The target is an Hpt domain protein from Marinomonas: MIDKAYLDSLTELLGKSTVDQIRLEYVQDSTNKLNQLMSAWGNRDFEELQQLSHSLKSASLNMAAKQFAQQCEIIEKSAKKEDETPIQTVIESLSDLHRETLMALSGYFSMLK

The starting binder is a nanobody of 126 residues: EVQLVESGGGLVQPGGSLRLSCAASGFSPDSPYAIHWVRRAPGKGEELVARIIDDGDETYYADSVKGRFTISADISKNTAYLQMNSLRVEDTAVYYCARFDGGGPDDDSSEPTLHWGQGTLVTVSS

Computed backbone of the complex, before any changes:
């Protein structure tokens, strides 16, 4: 779900309080982008879908959310080809995976208190 | 060999401006990692000043520098920048950039490695 070794290194670099603040910003930003991504898919706007999935992938990797980022990459690559089938498959569980990702991140920082 | 080289530090009066650069080389071209500017004032610990993902998709600033500092990146040059305006004496520090290498979405086998530059000194004094 999350890359704990990455979070440990980031926390050592930046401090627990700072990384937790970055996490809270990620929660808000990723939720907004996911909503926009779902809308772009509904409109079959492949250019916007590619841009949003790329942005979500990058933000997610840099918050140790490797599994969520891997799904965003599938959408990004498929949107570039306008290949709907992999996007449809990923989209069906993407909101649940996002929620699980946010819960795992919250759990990591709760244990550090 | 992975390298980060900071430049652009110097002596400046309060209220002045400086632009720092962080030039990266040897990093995996597929590593979508943030660039972090961290400073260490004499006798103090590290403080994150600013962070940028890619070429500006997301930015973070410490409260102490919001509105005065601007982070940016030129991906084609593998260089990040920190524009520092309205400098204060308390901004005096060695400024480092830091970045992870590895750990892309398809990289199952290696753990990402954190790299630091050698730092550039910023002195704000009358």
């Amino acid at each position: 779900m999350i890359d704990k070794a990455y979070l440990d290194s980031l926390t050592e670099l930046l401090g627990k309080s700072t990384v937790d603040q970055i996490r809270l910003e990620y929660v808000q930003d990723s939720t907004n982008k996911l909503n926009q991504l779902m809308s772009a898919w509904g409109n079959r706007d492949f250019e916007e879908l590619q841009q949003l999935s790329h942005s979500l992938k990058s933000a997610s990797l840099n918050m140790a959310a490797k599994q969520f980022a891997q799904q965003c990459e599938i959408i990004e690559k498929s949107a570039k080809k306008e290949d709907e089938t992999p996007i449809q498959t990923v989209i069906e569980s993407l909101s649940d995976l996002h929620r699980e990702t946010l819960m795992a991140l919250s759990g990591y920082f709760s244990m550090l208190k | 060999e992975v390298q980060l080289v900071e430049s652009g530090g110097g002596l400046v009066q309060p209220g002045g401006s400086l632009r720092l650069s962080c030039a990266a080389s040897g990093f995996s071209p597929d590593s979508p990692y943030a660039i972090h500017w961290v400073r260490r004032a004499p006798g103090k610990g590290e403080e994150l000043v600013a962070r940028i993902i890619d070429d500006g998709d997301e930015t973070y600033y410490a409260d102490s520098v919001k509105g005065r500092f601007t982070i940016s990146a030129d991906i084609s040059k593998n260089t990040a920048y920190l524009q520092m305006n309205s400098l204060r004496v308390e901004d005096t520090a060695v400024y480092y950039c830091a970045r992870f290498d590895g750990g892309g979405p398809d990289d199952d086998s290696s753990e990402p490695t954190l790299h630091w530059g050698q730092g550039t000194l910023v002195t704000v004094s009358s």

The site is largely helical. On one side, target Tyr6, Leu10, Leu13, Leu14 and Ile22 offer a hydrophobic surface to the nanobody's framework and binding loops, or CDRs. Target Ser58, Leu61 and Asn62 meet CDR1 and CDR2, while charged patches lie around target Asp29 and Lys33 and around Lys66 and Glu73.

All structures and effects on binding here are computed, and it would take experiments to confirm them. Residues are numbered sequentially along each chain, without an antibody scheme. Each design is made from and compared with the best so far, called the reference.

## Design 1: E58T

Binder Glu58 in CDR2 forms a salt bridge with target Lys33 but also lies against the negatively charged Asp29. What follows when E58T shortens it and removes its charge?

The modelled interaction gets stronger, and E58T is kept. Thr58 hydrogen-bonds to target Lys33, and binder Asp55 gains hydrogen bonds to target Ser55 and Ser58. Threonine probably relieves the repulsion while still giving the lysine a partner.

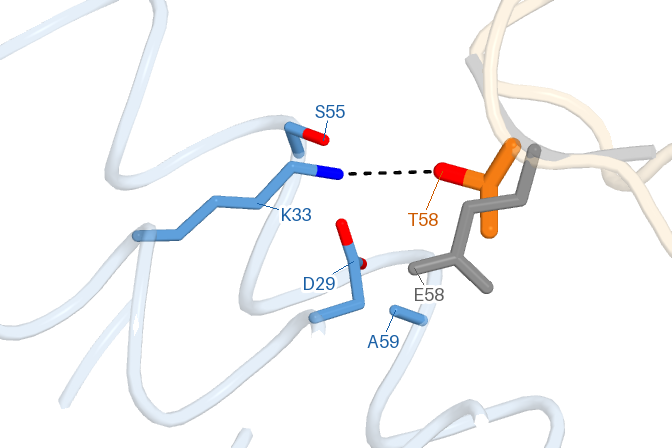
E58T, with the old side chain in gray, the new one in orange, and target Asp29, Lys33, Ser55 and Ala59 in blue. Here and below, any dashes link polar atoms that lie close in one sampled model; a bond that most other predictions lack is treated as absent in the text.

## Design 2: A34H

Binder Ala34 in CDR1 only grazes target Asn62. How does the interface respond when A34H puts a ring in place of its methyl group?

Computed binding goes down sharply, so Ala34 stays. The complex cannot be modelled reliably, which leaves no new contacts to inspect. Histidine may simply be too large for the space.

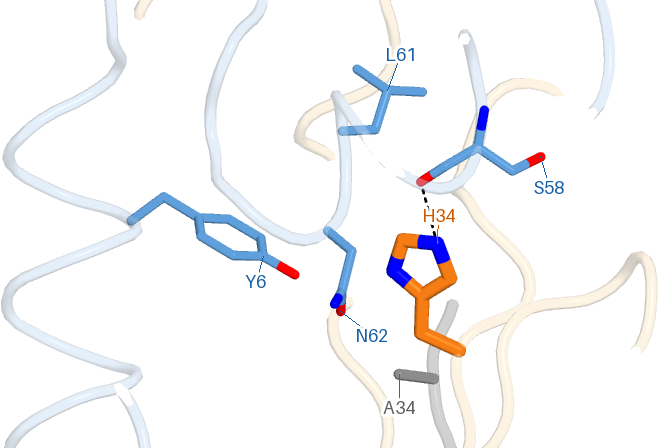
A34H beside target Tyr6, Ser58, Leu61 and Asn62.

## Design 3: I53F and L114I

Binder Ile53 in CDR2 rests against target Ser58, Ala59 and Asn62, and binder Leu114 in CDR3 against target Leu13. What do I53F and L114I do together?

The pair is predicted to be deleterious and is dropped. Ile114 still meets target Leu13, but Phe53 loses Ser58, and binder Arg51 loses its contact with target Ile22 and its hydrogen bond to the Asn62 backbone. The ring may displace its neighbours, though neither mutation is tested alone.

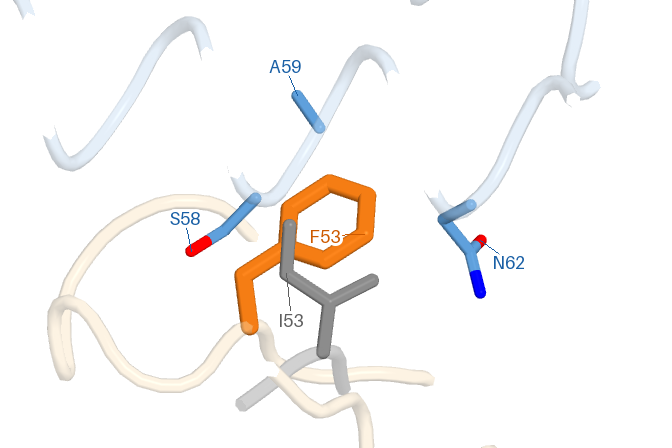
I53F with target Ser58, Ala59 and Asn62.

## Design 4: P105R and D106G

In CDR3, binder Pro105 touches target Leu61, Ala69, Gln70 and Glu73, while binder Asp106 sits near the like charge of that glutamate. Where do P105R and D106G take the design?

The modelled interface deteriorates, and the reference stands. Arg105 finds no lasting partner, Gly106 only brushes target Gln70, and binder Asp107 loses its backbone hydrogen bond to target Lys66. Lost proline packing and a looser loop probably outweigh any relief of repulsion.

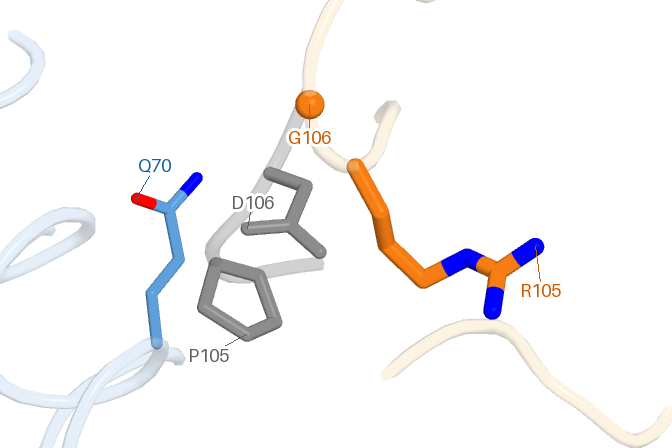
P105R and D106G near target Gln70, with the old binder laid onto the new pose.

## Design 5: D55T and G102P

Binder Asp55 in CDR2 hydrogen-bonds to target Ser55 and, through its backbone, to Ser58. Binder Gly102 in CDR3 scarcely reaches target Tyr6. What should we expect from D55T and G102P?

Computed binding goes up greatly, and both mutations enter the reference. Pro102 nestles against target Tyr6, Leu61 and Asn62, while Thr55 makes only light contacts. Binder Asp57 also gains a salt bridge to target Lys33. Proline plausibly fills a gap and stiffens the loop, but the credit cannot be divided between the two.

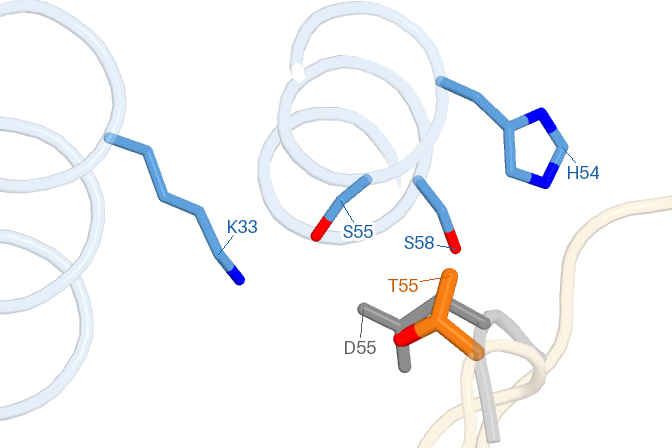
D55T among target Lys33, His54, Ser55 and Ser58.

## Design 6: I53L and D106Q

Binder Ile53 now contacts target Ala59 and Asn62. Binder Asp106 hydrogen-bonds to target Gln70 but remains close to Glu73. How do I53L and D106Q fare?

They are predicted to be beneficial and are carried forward. Leu53 keeps the same partners, and Gln106 hydrogen-bonds to target Glu73. Turning a repulsion into a hydrogen bond is a likely reason, although the shape of leucine may also contribute.

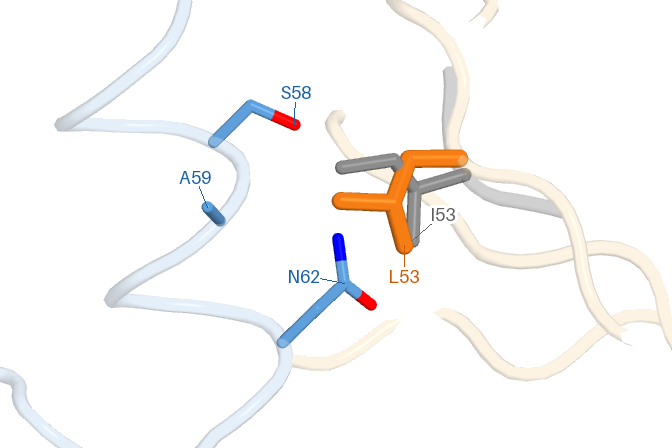
I53L next to target Ser58, Ala59 and Asn62.

## Design 7: T55D and D101E

Binder Thr55 lightly touches target His54, Ser55 and Ser58, and binder Asp101 in CDR3 has no stable target partner. What comes of T55D with D101E?

The modelled interaction gets weaker, and neither is kept. Asp55 gains a salt bridge to target Lys33 and a hydrogen bond to Ser55, while Glu101 remains unengaged. However, binder Tyr33 loses its backbone hydrogen bond to target Asn62, and binder His36 and Arg51 lose packing against target Leu14 and Ile22. Those losses may outweigh the new polar contacts.

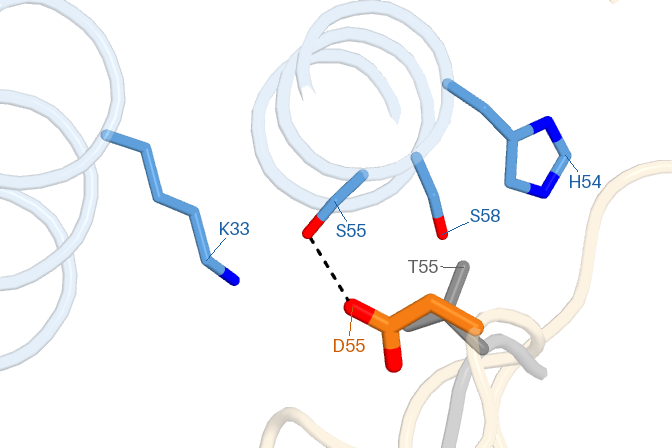
T55D with target Lys33, His54, Ser55 and Ser58.

## Design 8: P32I and P112Q

Binder Pro32 in CDR1 lies against target Leu61, and binder Pro112 in CDR3 against target Tyr6. What happens when P32I and P112Q replace both rings?

The modelled interface improves, making this the reference. Ile32 covers target Ser58 as well as Leu61, and Gln112 keeps target Tyr6 while adding a hydrogen bond to Asp3. Each extends an existing contact, so either or both could account for the gain.

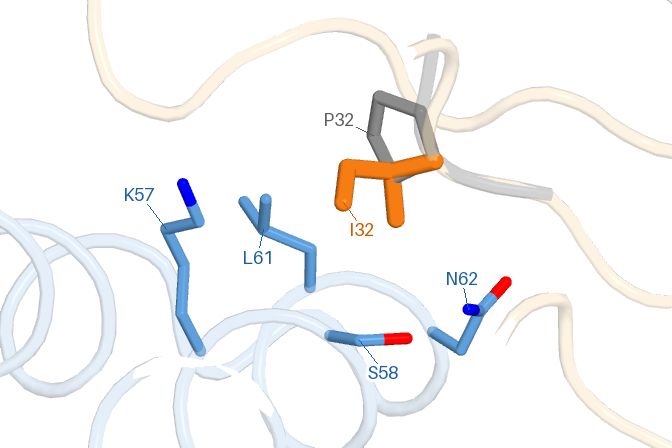
P32I beside target Lys57, Ser58, Leu61 and Asn62.

## Design 9: D54F

Binder Asp54 in CDR2 hydrogen-bonds to target Ser58. What is the effect of D54F, which trades a small acid for an aromatic ring?

It is predicted to be strongly deleterious and is set aside. Phe54 makes no consistent target contact, and the backbone hydrogen bond from binder Tyr33 to target Asn62 disappears. Phenylalanine cannot replace the bond to serine, and its bulk may add to the cost.

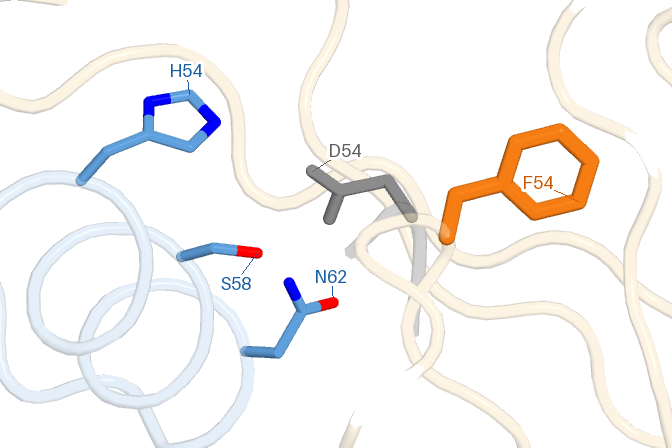
D54F near target His54, Ser58 and Asn62.

## Design 10: D54T

The reference still has binder Asp54 bonded to target Ser58. What about D54T, which brings a small side chain with a hydroxyl?

Computed binding goes down, though less than with phenylalanine, and Asp54 stays. Thr54 only skims target Ser58, and binder Tyr33 again loses its bond to target Asn62. The two designs suggest that this position depends on the geometry or charge of aspartate, beyond polarity alone.

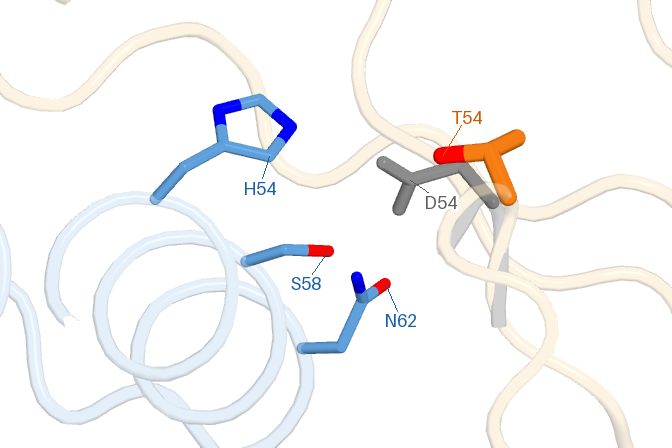
D54T near target His54, Ser58 and Asn62.

## Design 11: P102V and Q112L

Binder Pro102 contacts target Tyr6, Leu61 and Asn62, while binder Gln112 touches target Tyr6 and hydrogen-bonds to Asp3. How do the branched hydrophobic side chains of P102V and Q112L compare?

The design is inferior by the score and is not retained. Val102 keeps proline's partners, and Leu112 keeps target Tyr6 but cannot bond to Asp3. Binder Phe100 leaves target Tyr6 and Ser9 and picks up Leu13. The missing hydrogen bond or a less rigid loop could be responsible.

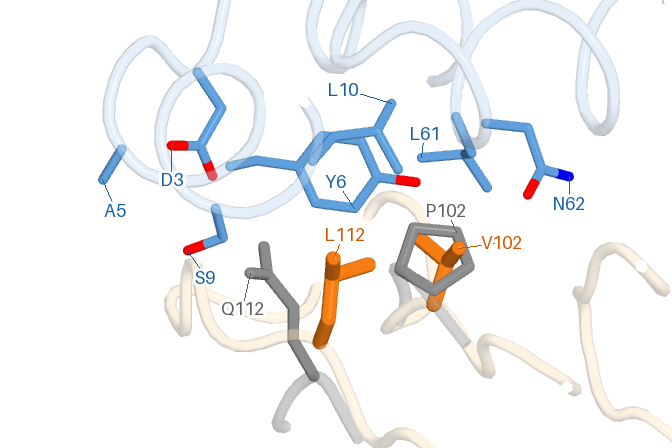
P102V and Q112L with target Asp3, Tyr6, Ser9, Leu61 and Asn62 among the residues drawn.

## Design 12: L53G and G103H

Binder Leu53 sits against target Ala59 and Asn62, and binder Gly103 in CDR3 just reaches target Leu61. What if L53G removes one side chain while G103H adds another?

The modelled interaction gets much weaker, so the reference holds. Gly53 loses steady contact, His103 only brushes target Leu61 and Lys66, and binder Pro105 loses its backbone bond to target Gln70 and its packing against Glu73. A cavity at binder position 53 and a disturbed CDR3 are both plausible causes.

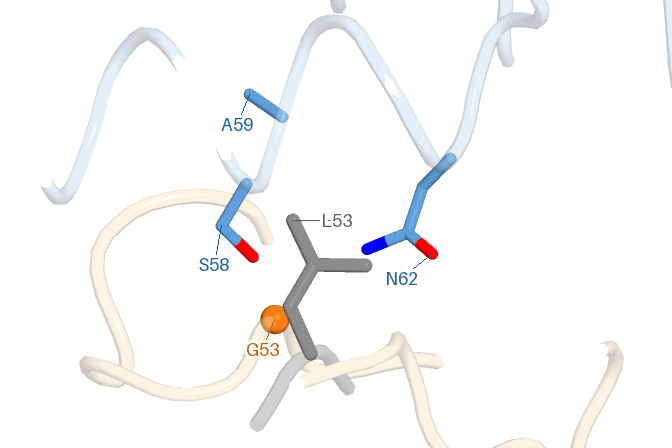
L53G facing target Ser58, Ala59 and Asn62.

## Design 13: F100L

Binder Phe100 in CDR3 spans target Tyr6, Ser9 and Leu10. What does the smaller side chain of F100L do?

The mutation is predicted to be about neutral, and the reference keeps Phe100. Leu100 retains only target Tyr6. The contacts do not explain why this costs so little, although those lost may be minor ones.

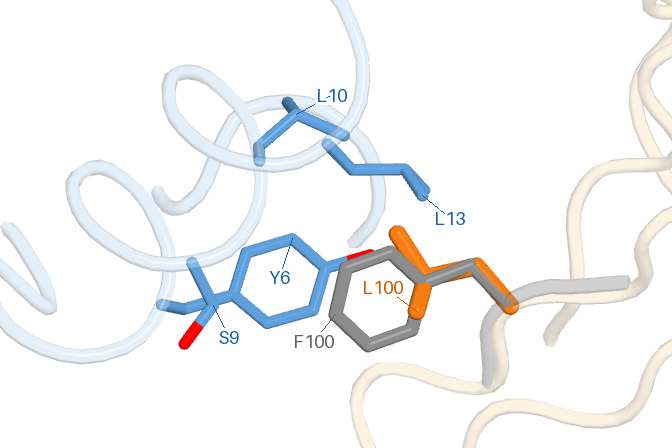
F100L with target Tyr6, Ser9, Leu10 and Leu13.

## Design 14: I32L and T55V

Binder Ile32 lies on target Ser58 and Leu61, and binder Thr55 grazes target His54, Ser55 and Ser58. I32L moves a branch point and T55V swaps a hydroxyl for a methyl, so what is the result?

The modelled interface deteriorates markedly, and both are discarded. Leu32 meets target Lys57 and Leu61, and Val55 meets target Ser58. These modest shifts hardly explain so large an effect. The fit of isoleucine, or a hydroxyl in polar surroundings, may matter.

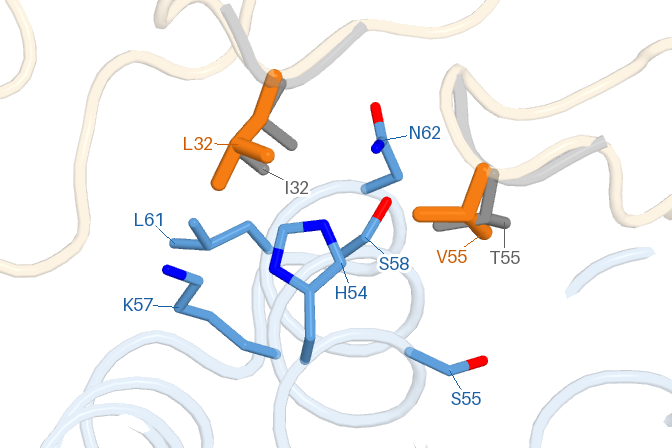
I32L and T55V among target His54, Ser55, Lys57, Ser58, Leu61 and Asn62.

## Design 15: T55D and Q106S

Binder Thr55 still skims target His54, Ser55 and Ser58, and binder Gln106 now touches target Gln70 and Glu73 only lightly. How does T55D behave alongside Q106S?

Computed binding goes down, leaving the reference unchanged. Asp55 again bonds to target Lys33 and Ser55, while the shorter Ser106 brushes only target Gln70. Binder Tyr33, His36 and Arg51 lose the same contacts as in design 7. This repetition suggests that Asp55 shifts the binder, though a second mutation is present each time.

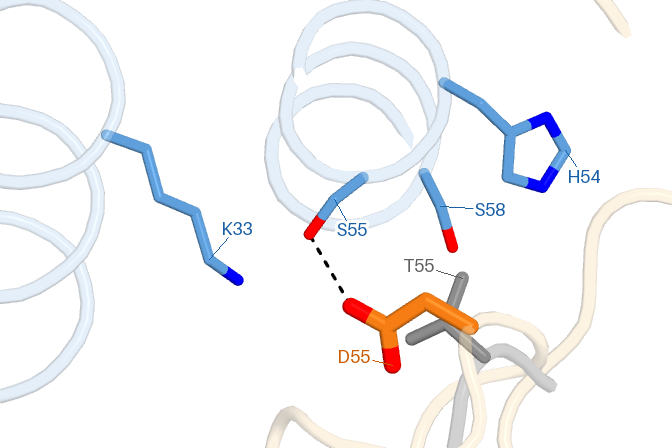
T55D beside target Lys33, His54, Ser55 and Ser58.

## Design 16: Y33H and D107Q

Binder Tyr33 in CDR1 and Asp107 in CDR3 make backbone hydrogen bonds to target Asn62 and Lys66, respectively. What happens when Y33H and D107Q change their side chains?

The pair is predicted to be deleterious and is not adopted. Both backbone bonds survive, and binder Thr58 and Tyr60 even gain contacts, so the contacts do not account for the result. The original side chains may support loop shape, or the acid may be attracted to target Lys66.

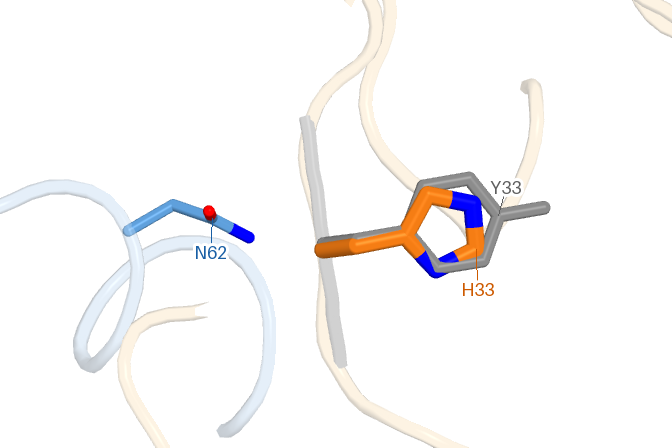
Y33H next to target Asn62.

## What the target wants

The best design overall is design 8, which carries P32I, I53L, D55T, E58T, G102P, D106Q and P112Q. Its modelled interaction is far stronger than that of the start, and its interface is predicted with confidence.

Its sequence is: EVQLVESGGGLVQPGGSLRLSCAASGFSPDSIYAIHWVRRAPGKGEELVARILDTGDTTYYADSVKGRFTISADISKNTAYLQMNSLRVEDTAVYYCARFDPGGPQDDSSEQTLHWGQGTLVTVSS

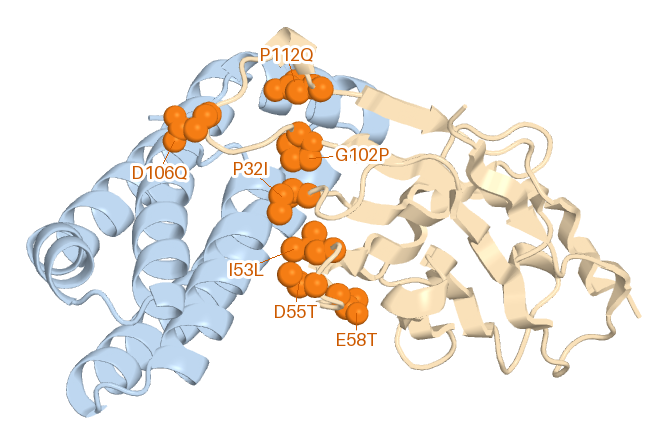
The whole final complex, with the target in pale blue, the binder in pale orange and the side chains that differ from the start as orange spheres.

The predictions favor a close fit around target Ser58, Ala59, Leu61 and Asn62. On the binder, that means aspartate at 54 for its hydrogen bond, a small residue at 34, aliphatic side chains at 32 and 53, and prolines at 102 and 105. The evidence at 34 and 54 comes from single mutations, while the rest is inferred from pairs. Binder His36, Leu48, Arg51, Tyr60, Phe100, Leu114 and Trp116 cover the hydrophobic side, with leucine tolerated at 100.

Near target Asp3, Asp29 and Glu73, the predictions favor neutral polar side chains, namely binder Gln112, Thr58 and Gln106. They also lean toward threonine at binder position 55 and toward keeping binder Tyr33 and Asp107. They disfavor rings at binder positions 34, 53 and 54, glycine at 53, and aspartate at 55, whose salt bridge comes with lost contacts elsewhere.